Q: The target is a bacterial HTH IS408-type domain-containing protein, with this sequence: MAKKKKRTAMRKIREILRLHFDSKSSNRQIADALQMSKTNVYNSLSRFKESELTWPIPEDMPDTELQEGI

The starting antibody Fv is: VH: QVQLVQSGAEVKKPGASVKVSCKASGYTFTRYVISWVRQAPGQGLEWMGWINPYYGTTSYNQKLQGRVTMTTDTSTSTAYMELRSLRSDDTAVYYCARVRGASPNTLLYWGQGTLVTVSS VL: DIVMTQSPDSLAVSLGERATINCKSSQSLLLSINGINGLTWYQQKPGQPPKLLIYWASRRASGVPDRFSGSGSGTDFTLTISSLQAEDVAVYYCQSYRNLRSTFGQGTKLEIK

A: Every structure and effect on binding described here is computed, not measured in an experiment.

Q: With each chain numbered sequentially, what happens with leucine in place of VH Tyr54 and threonine in place of VH Arg100?

A: The starting design has no reliable pose, so neither old residue has known contacts. This variant underperforms in silico. Its own placement is also uncertain, leaving the loss unexplained, and the start remains the working design.

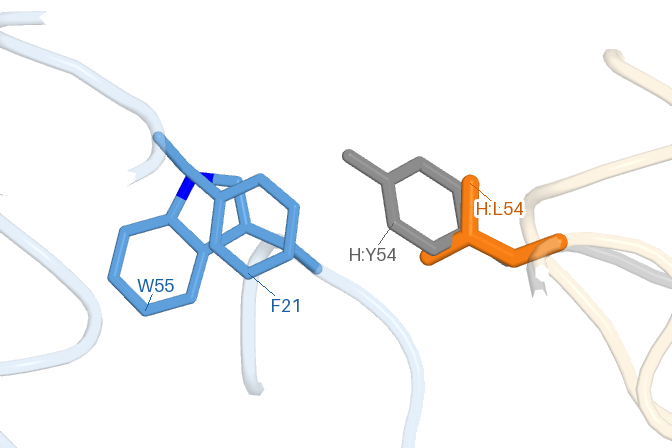
Leucine in place of VH Tyr54 near target Phe21 and Trp55, with the old binder laid onto the new pose, the old side chain gray, the new one orange and target residues blue. Throughout, dashed lines are the polar contacts of just the one model drawn; the text follows the consensus of the predictions, so the two can differ.

Q: What about glycine in place of VL Ile36 and phenylalanine in place of VL Tyr97?

A: Neither original has an established partner. The variant is predicted to bind worse and is dropped. It removes a branched side chain and a hydroxyl, but without a dependable pose neither can be blamed.

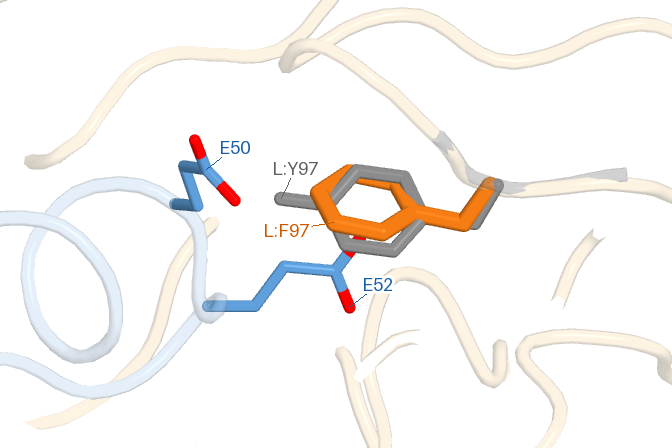
Phenylalanine in place of VL Tyr97, with target Glu50 and Glu52 and the old binder laid onto the new pose.

Q: Suppose arginine goes in place of both VL Ile36 and VL Leu100?

A: These hydrophobic residues, in CDR-L1 and CDR-L3, have no assignable contacts. Predicted binding is about the same. The added positive charge yields no settled pose, and the working design stands.

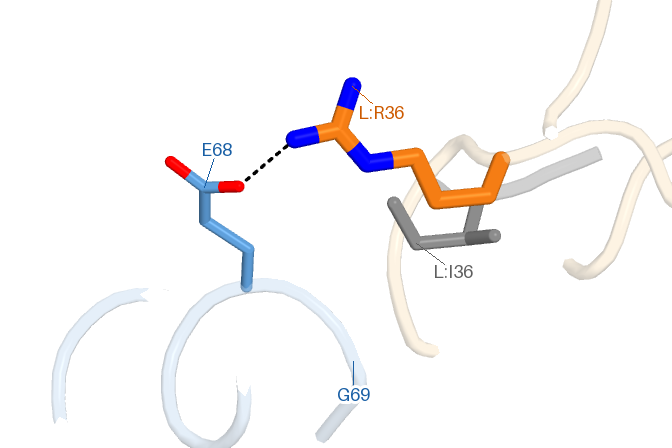
Arginine in place of VL Ile36, with target Glu68 and Gly69.

Q: And phenylalanine in place of VH Tyr32, with glycine in place of VL Leu100?

A: What the originals touch is unknown. The variant performs about as well as the start in silico and is not kept. With neither convincingly docked, the tie says little about these side chains.

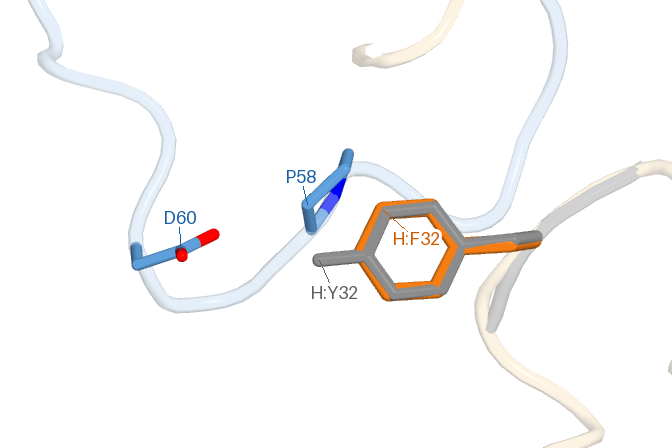
Phenylalanine in place of VH Tyr32, with target Pro58 and Asp60.

Q: How does isoleucine in place of VH Tyr54 fare with leucine in place of VL Asn34?

A: The old residues have no trustworthy contacts, and predicted binding is roughly unchanged. A pose does emerge: VH Ile54 grazes target Pro56, while VL Leu34 rests against target Ser51, Gly69 and Ile70. These modest contacts bring no evident advantage, so neither edit is carried forward.

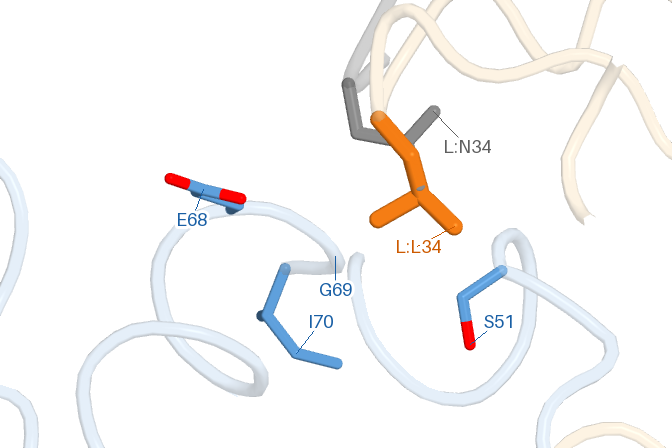
Leucine in place of VL Asn34, with target Ser51, Glu68, Gly69 and Ile70.

Q: What of aspartate in place of VH Tyr32 and glutamate in place of VL Leu31?

A: Neither starting residue can be placed against the target. The pair underperforms in silico and is discarded. Acidic side chains might be repelled by the target's acidic stretches, but the pose is too uncertain to show that.

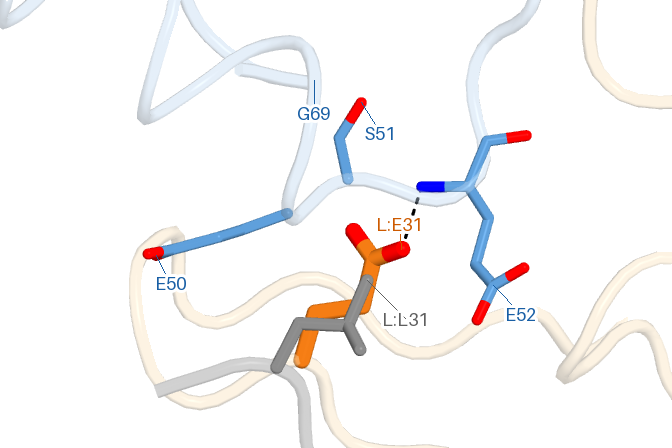
Glutamate in place of VL Leu31, with target Glu50, Ser51, Glu52 and Gly69.

Q: What comes of proline in place of VH Arg100 and methionine in place of VL Arg98?

A: The arginines, one in each CDR3, have no defined partners. The variant is predicted to bind worse, so both stay. Lost positive charge or a proline-constrained loop could be responsible, though no reliable structure supports either idea.

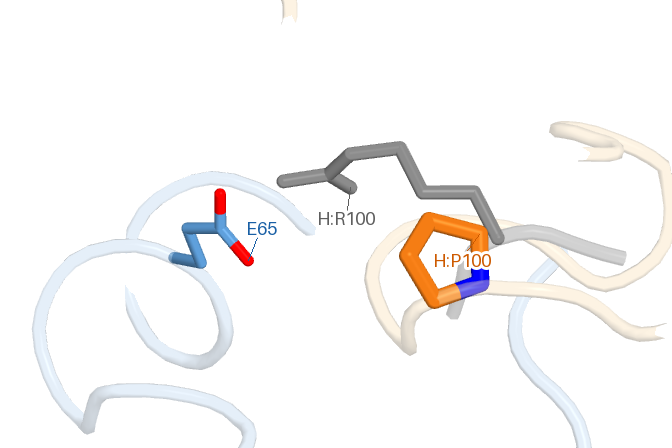
Proline in place of VH Arg100, with target Glu65.

Q: And tyrosine in place of VL Asn34, with asparagine in place of VL Tyr97?

A: The original contacts are again unknown. Moving the aromatic ring from CDR-L3 to CDR-L1 underperforms in silico. The pose stays unresolved and offers no explanation, and the working design is still the start.

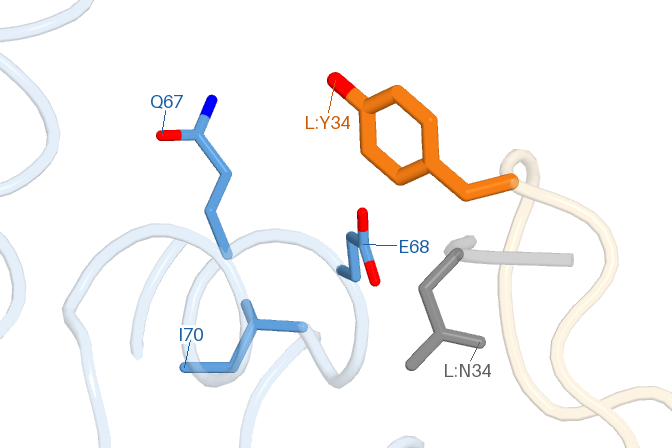
Tyrosine in place of VL Asn34, with target Gln67, Glu68 and Ile70 and the old binder laid onto the new pose.

Q: What about serine in place of VH Arg31 and phenylalanine in place of VL Leu100?

A: Neither old residue has a known contact. This variant is predicted to bind far better and becomes the working design. VL Phe100 lies against target Glu52 and hydrogen-bonds to it through its own backbone, while VH Ser31 brushes target Pro56 and Pro58. The ring may help seat CDR-L3, and serine may fit beside the prolines more easily than bulky arginine, but the credit cannot be divided.

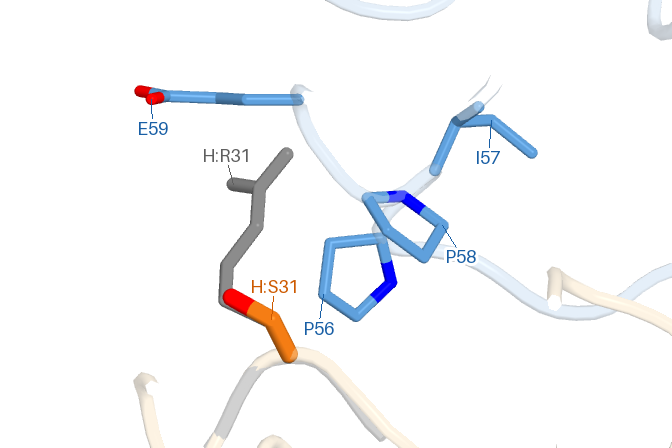
Serine in place of VH Arg31, with target Pro56, Ile57, Pro58 and Glu59.

Q: On that background, what does phenylalanine in place of VH Tyr32 do with serine in place of VL Arg59?

A: VH Tyr32 packs against target Pro58 and hydrogen-bonds to target Asp60, and VL Arg59 forms a salt bridge with target Glu68. The variant underperforms by a wide margin in silico and is dropped. It no longer has a dependable pose, plausibly because two polar anchors go at once. The same VH edit appeared in an earlier tie, but that background had no clear interface to lose.

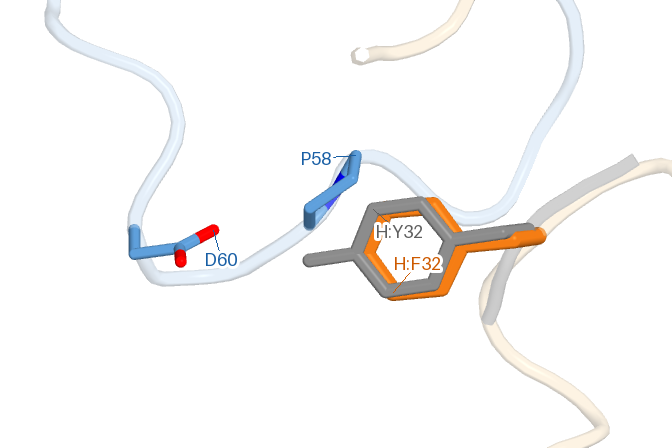
Phenylalanine in place of VH Tyr32, with target Pro58 and Asp60.

Q: And valine in place of VH Tyr32, with methionine in place of VL Ile33?

A: The tyrosine engages target Pro58 and Asp60, whereas the isoleucine has no lasting contact. Predicted binding is far worse, and the working design stands. VH Val32 still meets the proline but cannot hydrogen-bond to the aspartate, and VL Met33 finds no steady partner. Although VH Arg98 gains a salt bridge with target Asp60, it apparently cannot make up for the missing ring and hydroxyl.

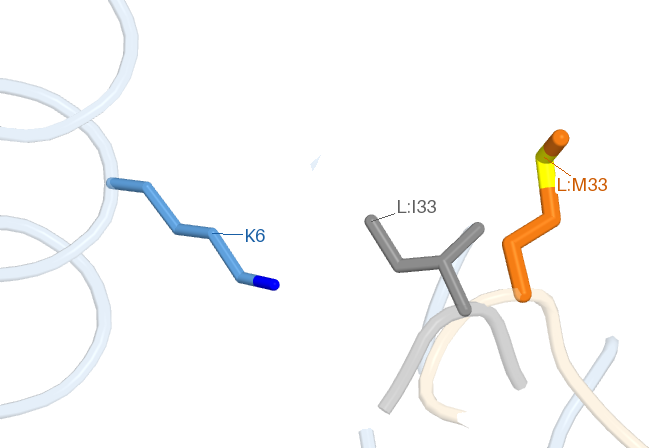
Methionine in place of VL Ile33, with target Lys6.

Q: What happens with phenylalanine in place of VH Ser103 and arginine in place of VL Asn99?

A: VH Ser103 only skims target Leu53, and VL Asn99 hydrogen-bonds through its backbone to target Glu52. The variant is predicted to bind much worse and is set aside. VH Phe103 packs against the leucine, and VL Arg99 keeps the backbone bond. Elsewhere, VL Phe100 loses its bond to target Glu52 while reaching target Thr54, and VL Ile36 takes over from VL Trp56 at target Gly69. The larger side chains may shift the interface at a cost that outweighs the added packing.

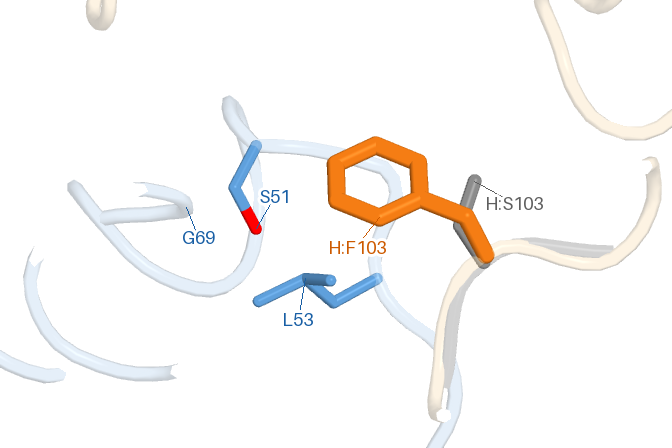
Phenylalanine in place of VH Ser103, with target Ser51, Leu53 and Gly69.

Q: What about asparagine in place of VH Ser103 and arginine in place of VL Ile33?

A: The serine lightly touches target Leu53, and the isoleucine has no regular partner. This variant outperforms the working design in silico and replaces it. VH Asn103 keeps the light touch, while VL Arg33 forms a salt bridge with target Glu50, despite lying near the like-charged target Arg47. VH Ala102 also shifts from target Leu53 and Met61 to Ile57. The new charge pair is a plausible source of the gain, though neither edit is tested alone.

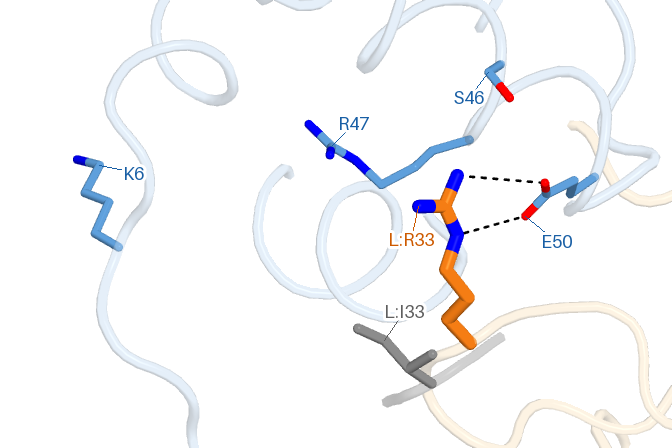
Arginine in place of VL Ile33, with target Lys6, Ser46, Arg47 and Glu50.

Q: And asparagine in place of VH Tyr55, with arginine in place of VH Thr106?

A: VH Tyr55 lies against target Trp55 and hydrogen-bonds to the backbone of target Phe21, while VH Thr106 makes no stable contact. The variant is predicted to bind better, and both edits join the working design. VH Asn55 merely grazes the tryptophan, but VH Arg106 forms a salt bridge with target Glu65. At target Asp60, VH Arg98 gains a salt bridge and VH Arg100 a hydrogen bond to the backbone. VH Trp50 reaches target Thr54, while VL Ile36 leaves target Glu68. Closer engagement of this acidic patch probably outweighs the tyrosine's lost contacts.

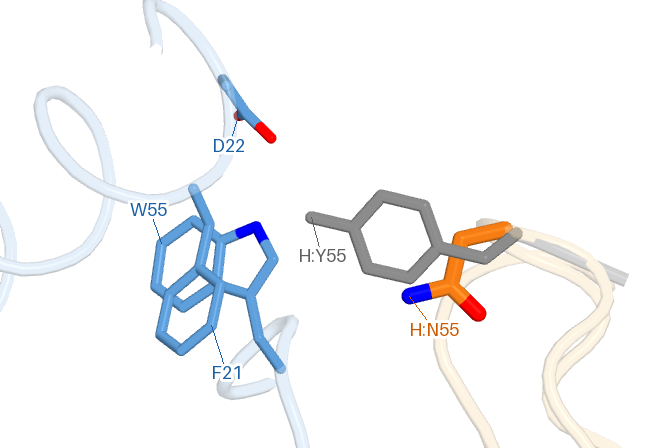
Asparagine in place of VH Tyr55, with target Phe21, Asp22 and Trp55.

Q: What follows from aspartate in place of VH Tyr32 and serine in place of VH Asn55?

A: The tyrosine packs against target Pro58 and Asp60, hydrogen-bonding to the latter, and the asparagine brushes target Trp55. In silico the variant underperforms heavily, so it is not kept. VH Asp32 scarcely reaches the proline, and VH Ser55 has no steady contact. VH Arg100 trades its hydrogen bond for a salt bridge with target Asp60, and VL Ile36 regains target Glu68, but VH Arg98 and VH Trp50 lose their new contacts. Removing the ring and putting an acid near another acid likely unsettles this patch.

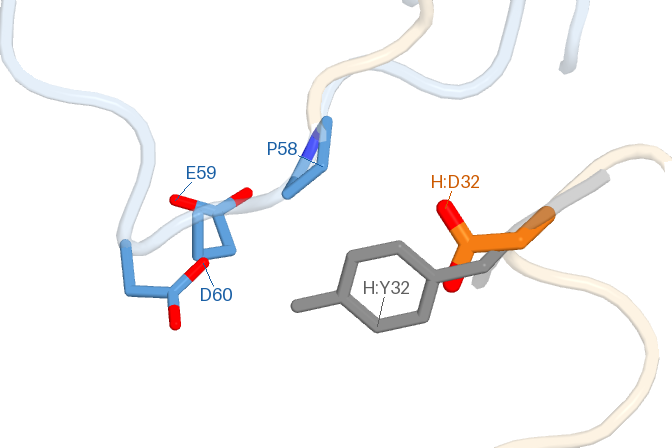
Aspartate in place of VH Tyr32, with target Pro58, Glu59 and Asp60.

Q: How about glutamine in place of VH Ala102 and glycine in place of VH Pro104?

A: VH Ala102 makes two hydrogen bonds from its backbone to target Thr54 and nestles against target Ile57, while VH Pro104 presses on the same threonine. The variant is predicted to bind far worse and is dropped. No reliable pose survives. Glutamine may crowd a snug site, and glycine may loosen CDR-H3, so either could disrupt the fit.

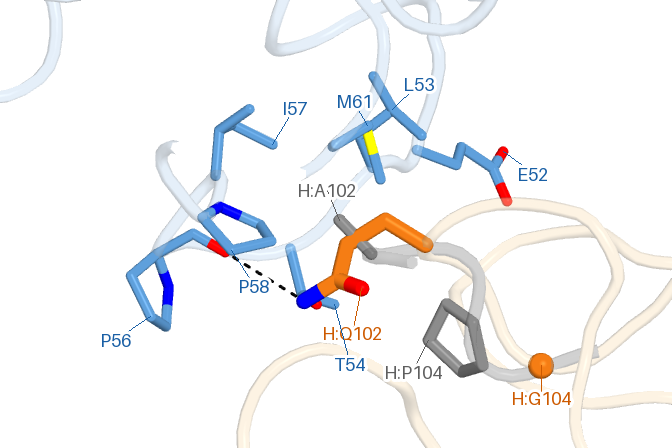
Glutamine in place of VH Ala102 and glycine in place of VH Pro104, with target Glu52, Leu53, Thr54, Pro56, Ile57, Pro58 and Met61.

Q: Which design is best overall?

A: The working design, which carries VH Ser31, Asn55, Asn103 and Arg106 with VL Arg33 and Phe100. It is predicted to bind far better than the start, with moderate confidence in the interface. Its sequence is: VH: QVQLVQSGAEVKKPGASVKVSCKASGYTFTSYVISWVRQAPGQGLEWMGWINPYNGTTSYNQKLQGRVTMTTDTSTSTAYMELRSLRSDDTAVYYCARVRGANPNRLLYWGQGTLVTVSS VL: DIVMTQSPDSLAVSLGERATINCKSSQSLLLSRNGINGLTWYQQKPGQPPKLLIYWASRRASGVPDRFSGSGSGTDFTLTISSLQAEDVAVYYCQSYRNFRSTFGQGTKLEIK

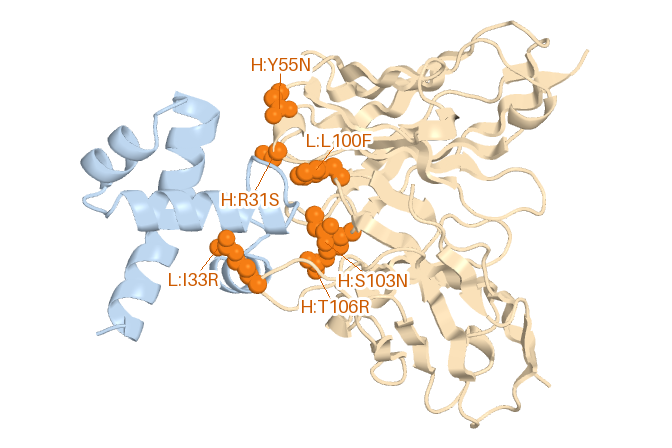
The final complex, with the target pale blue, the binder pale orange and side chains that differ from the start as orange spheres.

Q: What does this target want from a binder?

A: The predictions favor a close fit along the target loop from Glu52 to Met61, supported by positive charge. Small VH Ala102 and rigid VH Pro104 hold target Thr54, while VL Tyr97, Arg98, Asn99 and Phe100 surround target Glu52. Tyrosines supply both packing and hydrogen bonds, VH Tyr32 at target Pro58 and Asp60, and VH Tyr54 at target Asp22, Trp55 and Pro56. VL Asn34 and Trp56 cover the target's C-terminal end.

Arginines suit the acidic residues: VH Arg98 pairs with target Asp60, VH Arg100 and Arg106 with target Glu65, VL Arg33 with target Glu50, and VL Arg59 with target Glu68. Arginine is no general remedy, however, as variants adding it at VL positions 36, 99 or 100 show no predicted gain.

Because every edit comes paired, advice on single positions is an inference. The predictions favor a small residue at VH position 31, and argue against replacing VH Tyr32, removing the salt-bridging arginines, or making the tip of CDR-H3 much bulkier or more flexible.